Minibinder design against adenosylcobinamide kinase

The target was adenosylcobinamide kinase from Bacillaceae, possibly a single domain of it.

Target sequence: MIWFISGGARSGKSTYAENKAAELYEEAERKNGAVNLIYAATARASDEEMAERIRRHRAGRPEIWQTIEVPWDLRQVSEAGGKGDVLLVDCLTVWLNNMLFYRKETRTSKLTDIIGGLIQAAKEKEQQLLFVSNDVNEDLPSSDRMIADYTYKLEAVHRFIVSQADRAVQVNAGLPLDWKGEAG

Starting binder sequence: MSFSDFSIETLKEYAKELGFAKFVDSGNPSKSELIILVLNMFDSYLDGEIVLDENSPLAKLFKKAAEDYEKS

Modelled complex:
């Protein structure tokens, strides 16, 4: 199952996604036995001090979660997991920043190829895969051509994932709105 | 608050705090590129997806911007 979960800033989308992933994990463990629940953080640690801050921020997460850092090649998320595992990628907006401004990968087809590779690998391993992303930010200056190009790329990535997803959920102030498939 | 009102030098320092020092130092970024980078990380900060030192200049900026965002 492929899930796309989006929302604006402070929408509660990350909490919703974490709760849904835990729900899917409990179901999978009941049906298939031992599986893993993997949080794939796209945030980069620039040094060991930053890595420790990220770990402390996440320290309240239940021990059932395994956290990995995947700032570049999202295909590694499926590779880190086994058959039937539940994978949460949080978030695509940070990942896109990493690709554009650190890796200097600006080709939309290459960005969607990486995501498509992850989706295909998750399907082959019967993994549950959840993506978290921000809605397009209306605060960006619309007249700037680089900002318009960024917005286009983020929207293209979102449209690609939704085309492959079984579920798409938009979260508004903690209230999920299911607009593709059945979701709670 | 508008990130376009900041000097390119200020935006460079913020981008370095966000972990993009190599992009800043070797990439000679435009002001527009720096605005995109900083603004996108602001949304991720609001959602807890990135973590900043609470006492850093960037965390203070993001906290102020969050207050302004809630009023709009």
């Amino acid at each position: 199952m492929i899930w796309f979960i989006s929302g604006g800033a402070r929408s509660g989308k990350s909490t919703y996604a974490e709760n849904k992933a835990a729900e899917l994990y409990e179901e999978a463990e009941r049906k298939n036995g031992a599986v893993n629940l993997i949080y794939a953080a796209t945030a980069r640690a620039s040094d060991e001090e930053m890595a420790e801050r990220i770990r402390r921020h996440r320290a309240g997460r239940p021990e059932i979660w395994q956290t990995i850092e995947v700032p570049w090649d999202l295909r590694q998320v499926s590779e880190a997991g086994g058959k039937g595992d539940v994978l949460l990628v949080d978030c695509l907006t940070v990942w896109l920043n990493n690709m554009l401004f650190y890796r200097k990968e600006t080709r939309t087809s290459k960005l969607t190829d990486i995501i498509g590779g992850l989706i295909q690998a998750a399907k082959e391993k019967e993994q549950q895969l959840l993506f978290v992303s921000n809605d397009v930010n209306e605060d960006l200056p619309s007249s700037d051509r680089m900002i318009a190009d960024y917005t286009y790329k983020l929207e293209a990535v979102h449209r690609f994932i939704v085309s492959q997803a079984d579920r798409a959920v938009q979260v508004n102030a903690g209230l999920p709105l299911d607009w593709k498939g059945e979701a709670g | 608050m508008s990130f376009s009102d900041f000097s390119i030098e200020t935006l460079k320092e913020y981008a370095k705090e966000l972990g993009f020092a190599k992009f800043v130092d070797s990439g000679n970024p435009s002001k527009s590129e720096l605005i995109i980078l900083v603004l996108n990380m602001f949304d991720s900060y609001l959602d807890g997806e990135i973590v900043l030192d609470e006492n850093s200049p960037l965390a203070k900026l993001f906290k102020k911007a969050a207050e302004d965002y809630e009023k709009s």

All structures and binding outcomes here were predicted by computer, and none was measured.

Trial 1. Valine in place of the binder's Glu49 improved predicted binding. The starting design had no reliable placement on the target, whereas the new loop valine rested against the target's Asp90 and Cys91. A small nonpolar side chain probably suited this spot better than a carboxylate, which Asp90 could repel. This design became the parent.

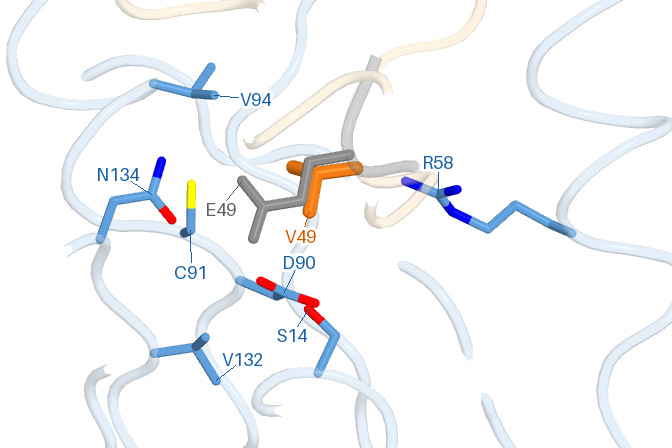
Valine in place of Glu49 near the target's Asp90 and Cys91, with the old side chain gray, the new one orange and target residues blue. Only one of the repeated predictions is pictured each time, with dashes for its possible hydrogen bonds; some don't hold up in repeat predictions, and the text doesn't count them.

Trial 2. With isoleucine in place of Phe23 and alanine in place of Glu33, predicted affinity fell. Both original residues had lain against the target's Phe101, and Glu33 also against Met146. The variant could not be placed with confidence. Smaller side chains may have left this hydrophobic patch poorly covered, though neither replacement was tested alone. The parent was kept.

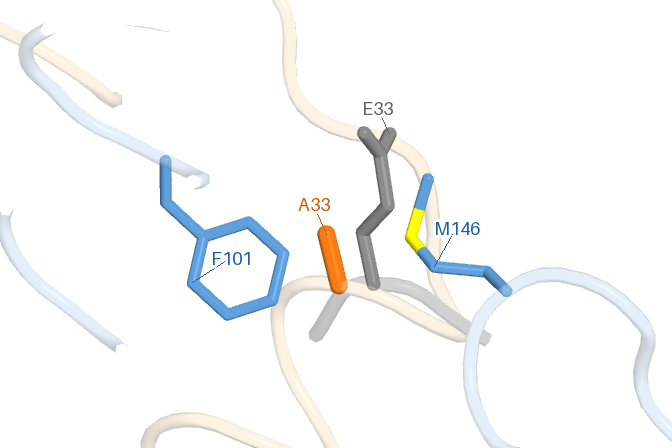
Alanine in place of Glu33, with the target's Phe101 and Met146.

Trial 3. Arginine in place of Ile36 and glutamine in place of Asn40 were predicted to be severely damaging together. In helix 3, Ile36 had nestled among the target's Phe101, Met146, Ile147 and Tyr150, while Asn40 hydrogen-bonded to Tyr150. No dependable binding arrangement remained. Burying a charge in that nonpolar cluster was a plausible cause, but the longer glutamine may also have contributed. Both were discarded.

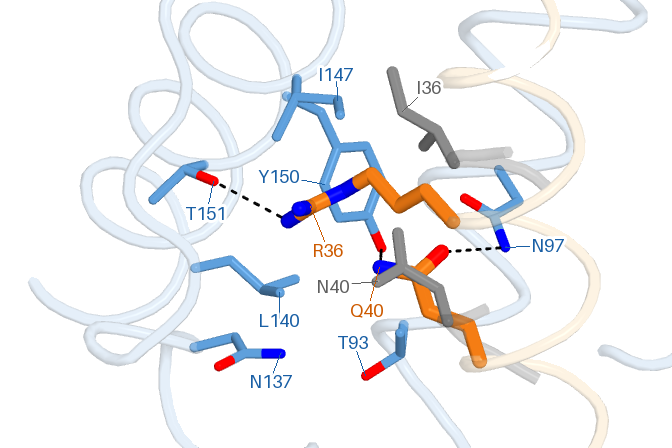
Arginine in place of Ile36 and glutamine in place of Asn40, near the target's Asn97, Ile147 and Tyr150.

Trial 4. Threonine in place of Asn40, with leucine in place of Asp43, greatly improved predicted binding. At position 40 of helix 3, the hydrogen bond switched from the target's Tyr150 to Asn97, and threonine packed against Leu140 and Tyr150. Leucine gave up aspartate's hydrogen bond to the target's Ala9 backbone but fitted against Ala9, Val136 and Asp139. The binder's Leu46 also reached Ala9 and its Asp47 bonded to Asn134, while its Leu39 left Asn137. Better nonpolar packing and removal of a charge near the target's Asp139 could both have helped. The pair entered the parent.

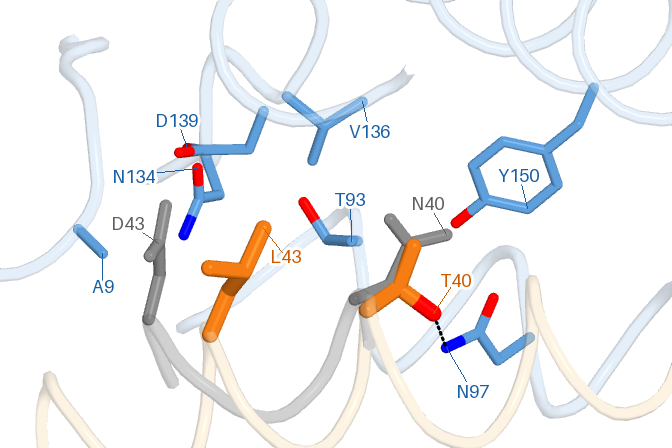
Threonine in place of Asn40 and leucine in place of Asp43, with the target's Ala9, Asn97, Val136, Asp139 and Tyr150.

Trial 5. A design with leucine in place of Gly48 and arginine in place of Glu70 was inferior by the score. Like the loop glycine, leucine only grazed the target's His57 and Arg58. In helix 4, Glu70 had formed a salt bridge with the target's Arg10, and arginine put two positive charges side by side instead. Repulsion was a likely cost, although lost loop flexibility could also have mattered. The parent stayed.

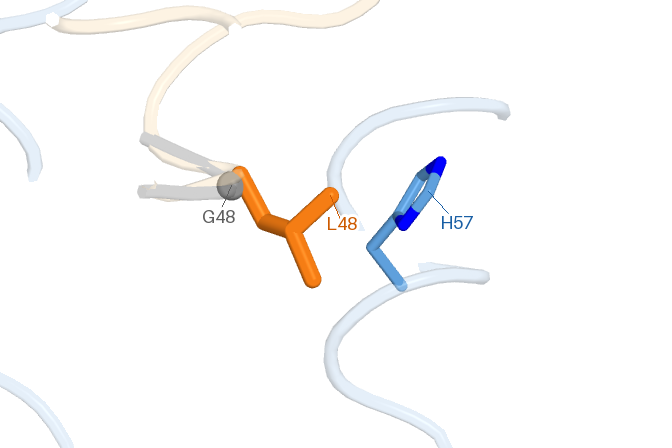
Leucine in place of Gly48, with the target's His57.

Trial 6. Predicted affinity fell sharply with glutamate in place of Asp47 and alanine in place of Tyr69. Asp47, in helix 3, had packed against the target's Ala9, hydrogen-bonded to Asn134 and the Arg10 backbone, and formed a salt bridge with Lys13. Glutamate kept the Arg10 and Lys13 interactions but lost the others, suggesting that length mattered as well as charge. The binder's Ser44 picked up a bond to Asn134, but position 69, Leu43 and Leu46 all lost contact with Ala9. Neither replacement was retained.

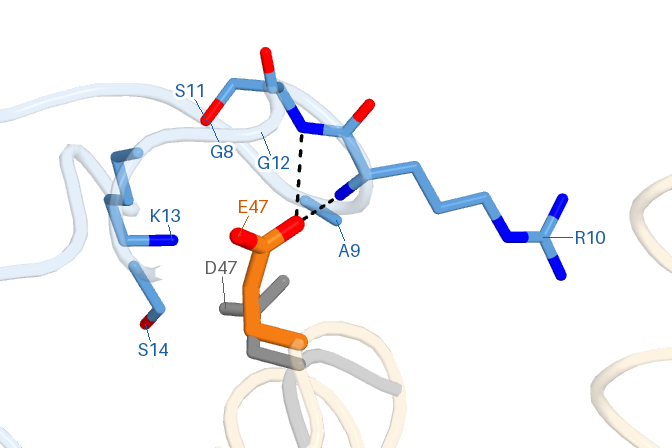
Glutamate in place of Asp47, beside the target's Ala9, Arg10 and Lys13.

Trial 7. Aspartate in place of Gly27 and alanine in place of Ser44 were predicted to be advantageous as a pair. The loop glycine had scarcely reached the target's Lys104, whereas aspartate lay against it, plausibly helped by their opposite charges, though no salt bridge appeared. In helix 3, serine had brushed the target's Cys91, Thr93 and Val94, and alanine brushed only Val94. Alanine may have helped by stabilizing the helix. Both joined the parent, their separate contributions unknown.

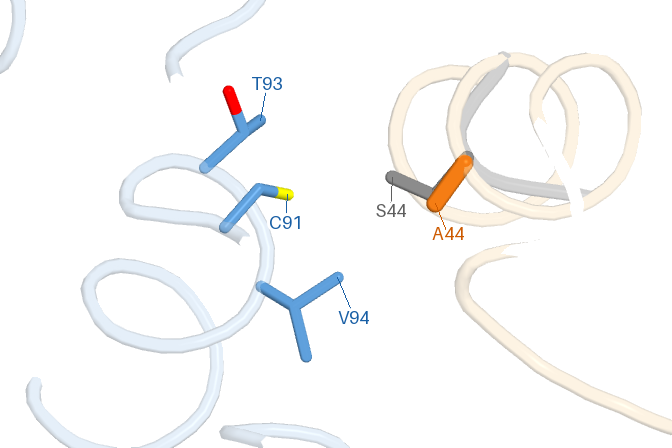
Alanine in place of Ser44, with the target's Cys91, Thr93 and Val94.

Trial 8. Glutamate in place of Asp27 and threonine in place of Asp47 greatly reduced predicted binding. Glutamate still lay against the target's Lys104, but threonine lost Asp47's salt bridge, hydrogen bonds and packing, only skimming the target's Ser14 and Asn134. The binder's Met41 also left Val94, while its Tyr69 reached Asp139. The lost polar network seemed the likelier cause, and the parent was kept.

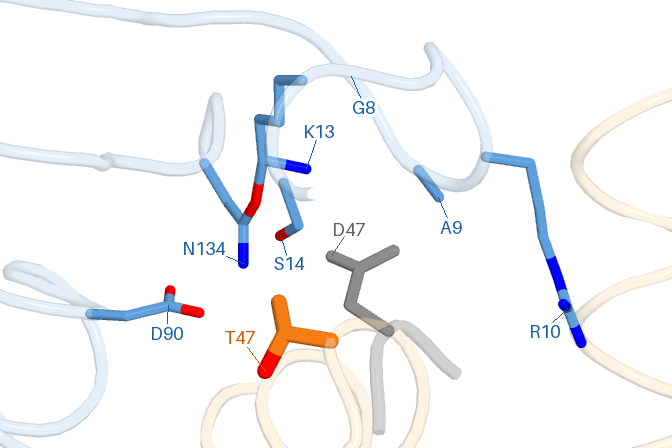
Threonine in place of Asp47, near the target's Lys13, Ser14 and Asn134.

Trial 9. Isoleucine in place of Leu37 and arginine in place of Lys71 left predicted binding essentially unchanged. In helix 3, isoleucine preserved leucine's packing against the target's Phe101 but not Asn97. Position 71 made no lasting contact either way. The binder's Gly48 backbone gained a hydrogen bond to His57 while its Phe20 left Tyr102, so small gains and losses may have cancelled. Neither was adopted.

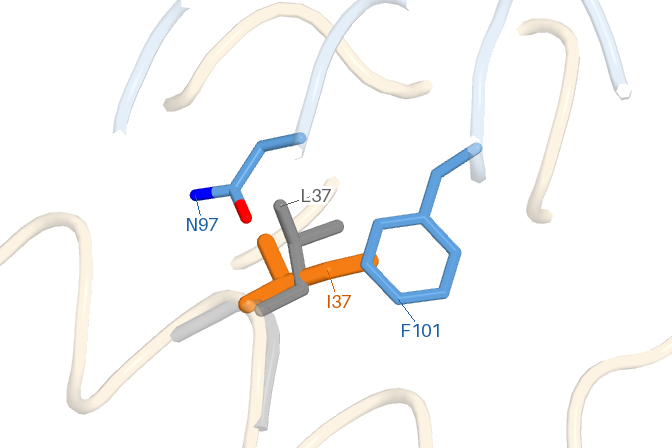
Isoleucine in place of Leu37, with the target's Asn97 and Phe101.

Trial 10. The variant with tyrosine in place of Leu37 and glutamine in place of Asp47 was far inferior by the score. Tyrosine retained contact with the target's Asn97 and Phe101, although the binder's Phe20 left Asn97. Neutral glutamine merely rested against the target's Lys13, without the salt bridge or either hydrogen bond. This again pointed to a need for aspartate, though crowding by tyrosine could not be excluded. The parent stood.

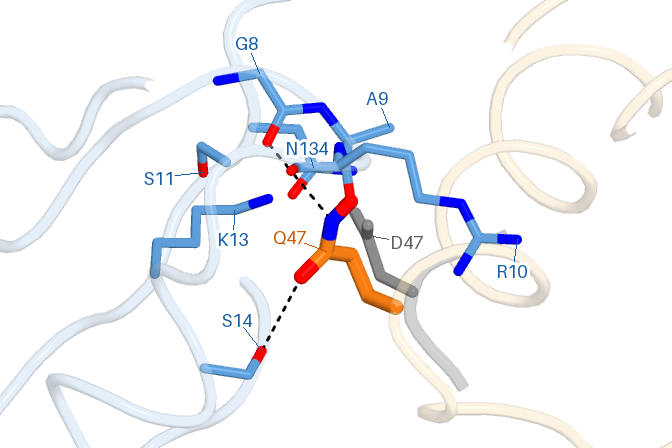
Glutamine in place of Asp47, near the target's Arg10, Lys13 and Asn134.

Trial 11. Glutamate in place of Lys64 was predicted to be tolerated, with no clear gain. This helix 4 position had no persistent target contact before or after, which probably explained why reversing its charge mattered so little. The parent kept lysine.

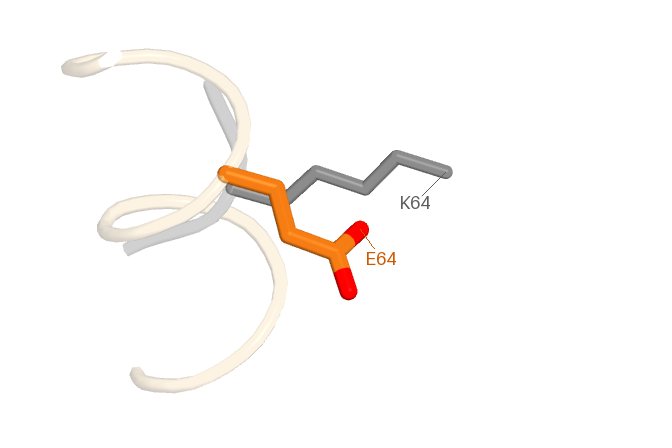
Glutamate in place of Lys64, with no target residue close enough to show.

Trial 12. With isoleucine in place of Leu37 and arginine in place of Tyr69, predicted affinity held roughly level. Isoleucine again touched only the target's Phe101, and position 69 traded packing against Ala9 for a salt bridge with Asp139. The shifts at the binder's Gly48 and Phe20 from trial 9 recurred, and its Asp53 met the target's Arg53. These exchanges apparently balanced out, and neither replacement was carried forward.

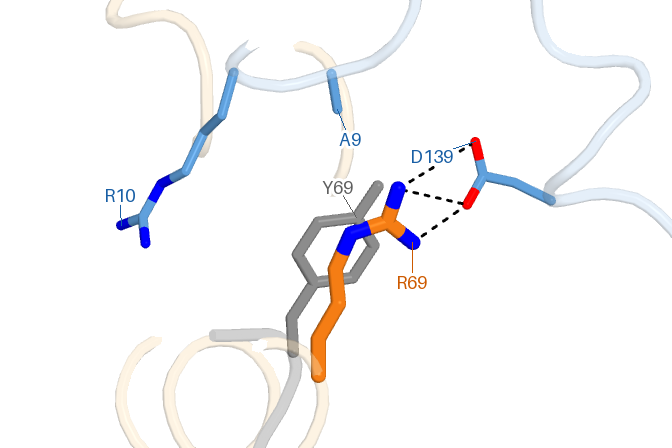
Arginine in place of Tyr69, with the target's Ala9, Arg10 and Asp139.

Trial 13. Predicted binding was about the same with asparagine in place of Glu17 and threonine in place of Ser30. Position 17, in helix 1, stayed clear of the target, and the loop threonine lost only a glancing contact with the target's Met146. Both sites seemed peripheral, and the parent remained.

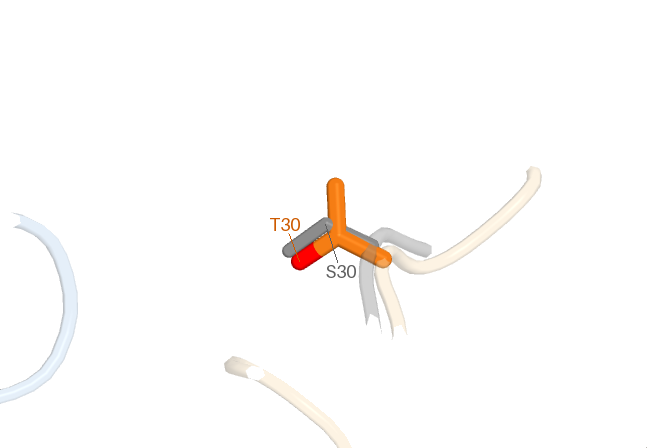
Threonine in place of Ser30, with no target residue near enough to show.

Trial 14. Histidine in place of Phe20 was predicted to be highly damaging. From helix 2, phenylalanine had packed against the target's Asn97, Asn98, Phe101 and Tyr102, whereas histidine made only faint contact with Arg44 and Asn98. The binder's Ser32 also lost its hydrogen bond to Asp144, although its Leu43 reached Leu140. The smaller, more polar ring probably filled this aromatic site poorly. Phenylalanine was kept.

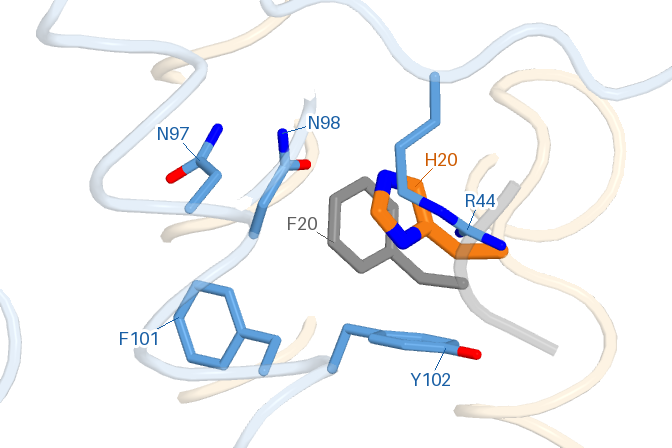
Histidine in place of Phe20, with the target's Arg44, Asn97, Asn98, Phe101 and Tyr102.

Trial 15. Arginine in place of Tyr69, on its own, left predicted binding practically unchanged. A salt bridge with the target's Asp139 again replaced packing against Ala9, and the two appeared to be of similar worth. The parent kept tyrosine.

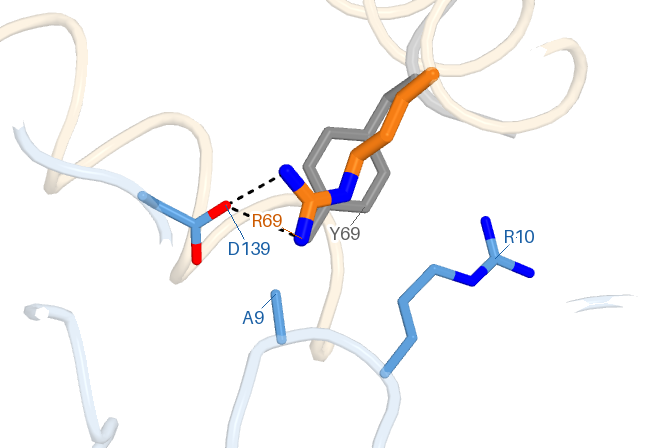
Arginine in place of Tyr69, near the target's Ala9 and Asp139.

The best design was the parent from trial 7, carrying Asp27, Thr40, Leu43, Ala44 and Val49. Its predicted binding was greatly improved over the start, and its interface was modelled with confidence.

Final binder sequence: MSFSDFSIETLKEYAKELGFAKFVDSDNPSKSELIILVLTMFLAYLDGVIVLDENSPLAKLFKKAAEDYEKS

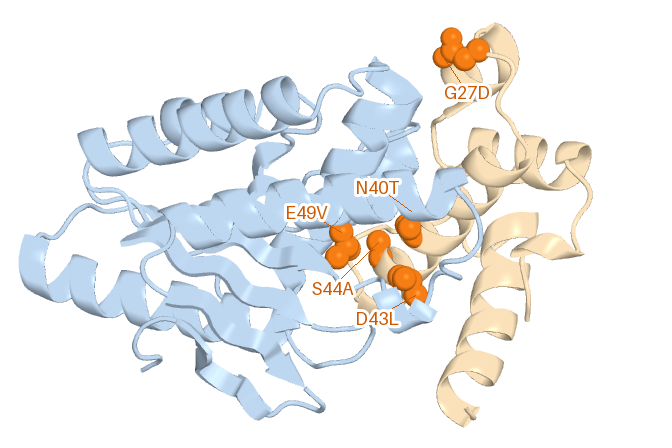
The final complex, with the target pale blue, the binder pale orange and side chains that differ from the start as orange spheres.

Overall, the predictions favored hydrophobic cover for the target's Phe101, Tyr102, Met146, Ile147 and Tyr150, supplied by the binder's Phe20, Phe23, Ile36 and Leu37. Along helix 3, they favored threonine at 40 to bond with the target's Asn97 and leucine at 43 against Ala9 and Val136, followed by a loop valine at 49 beside Asp90 and Cys91. Acidic side chains suited the target's basic sites, with Asp47 at Lys13, Glu70 at Arg10 and Asp27 at Lys104, the last adopted together with Ala44. Binder positions 17, 30, 64, 69 and 71 tolerated some change.

The predictions argued against histidine at 20 and, from paired replacements only, against smaller side chains at 23 and 33, arginine at 36 or 70, and giving up the short carboxylate of Asp47.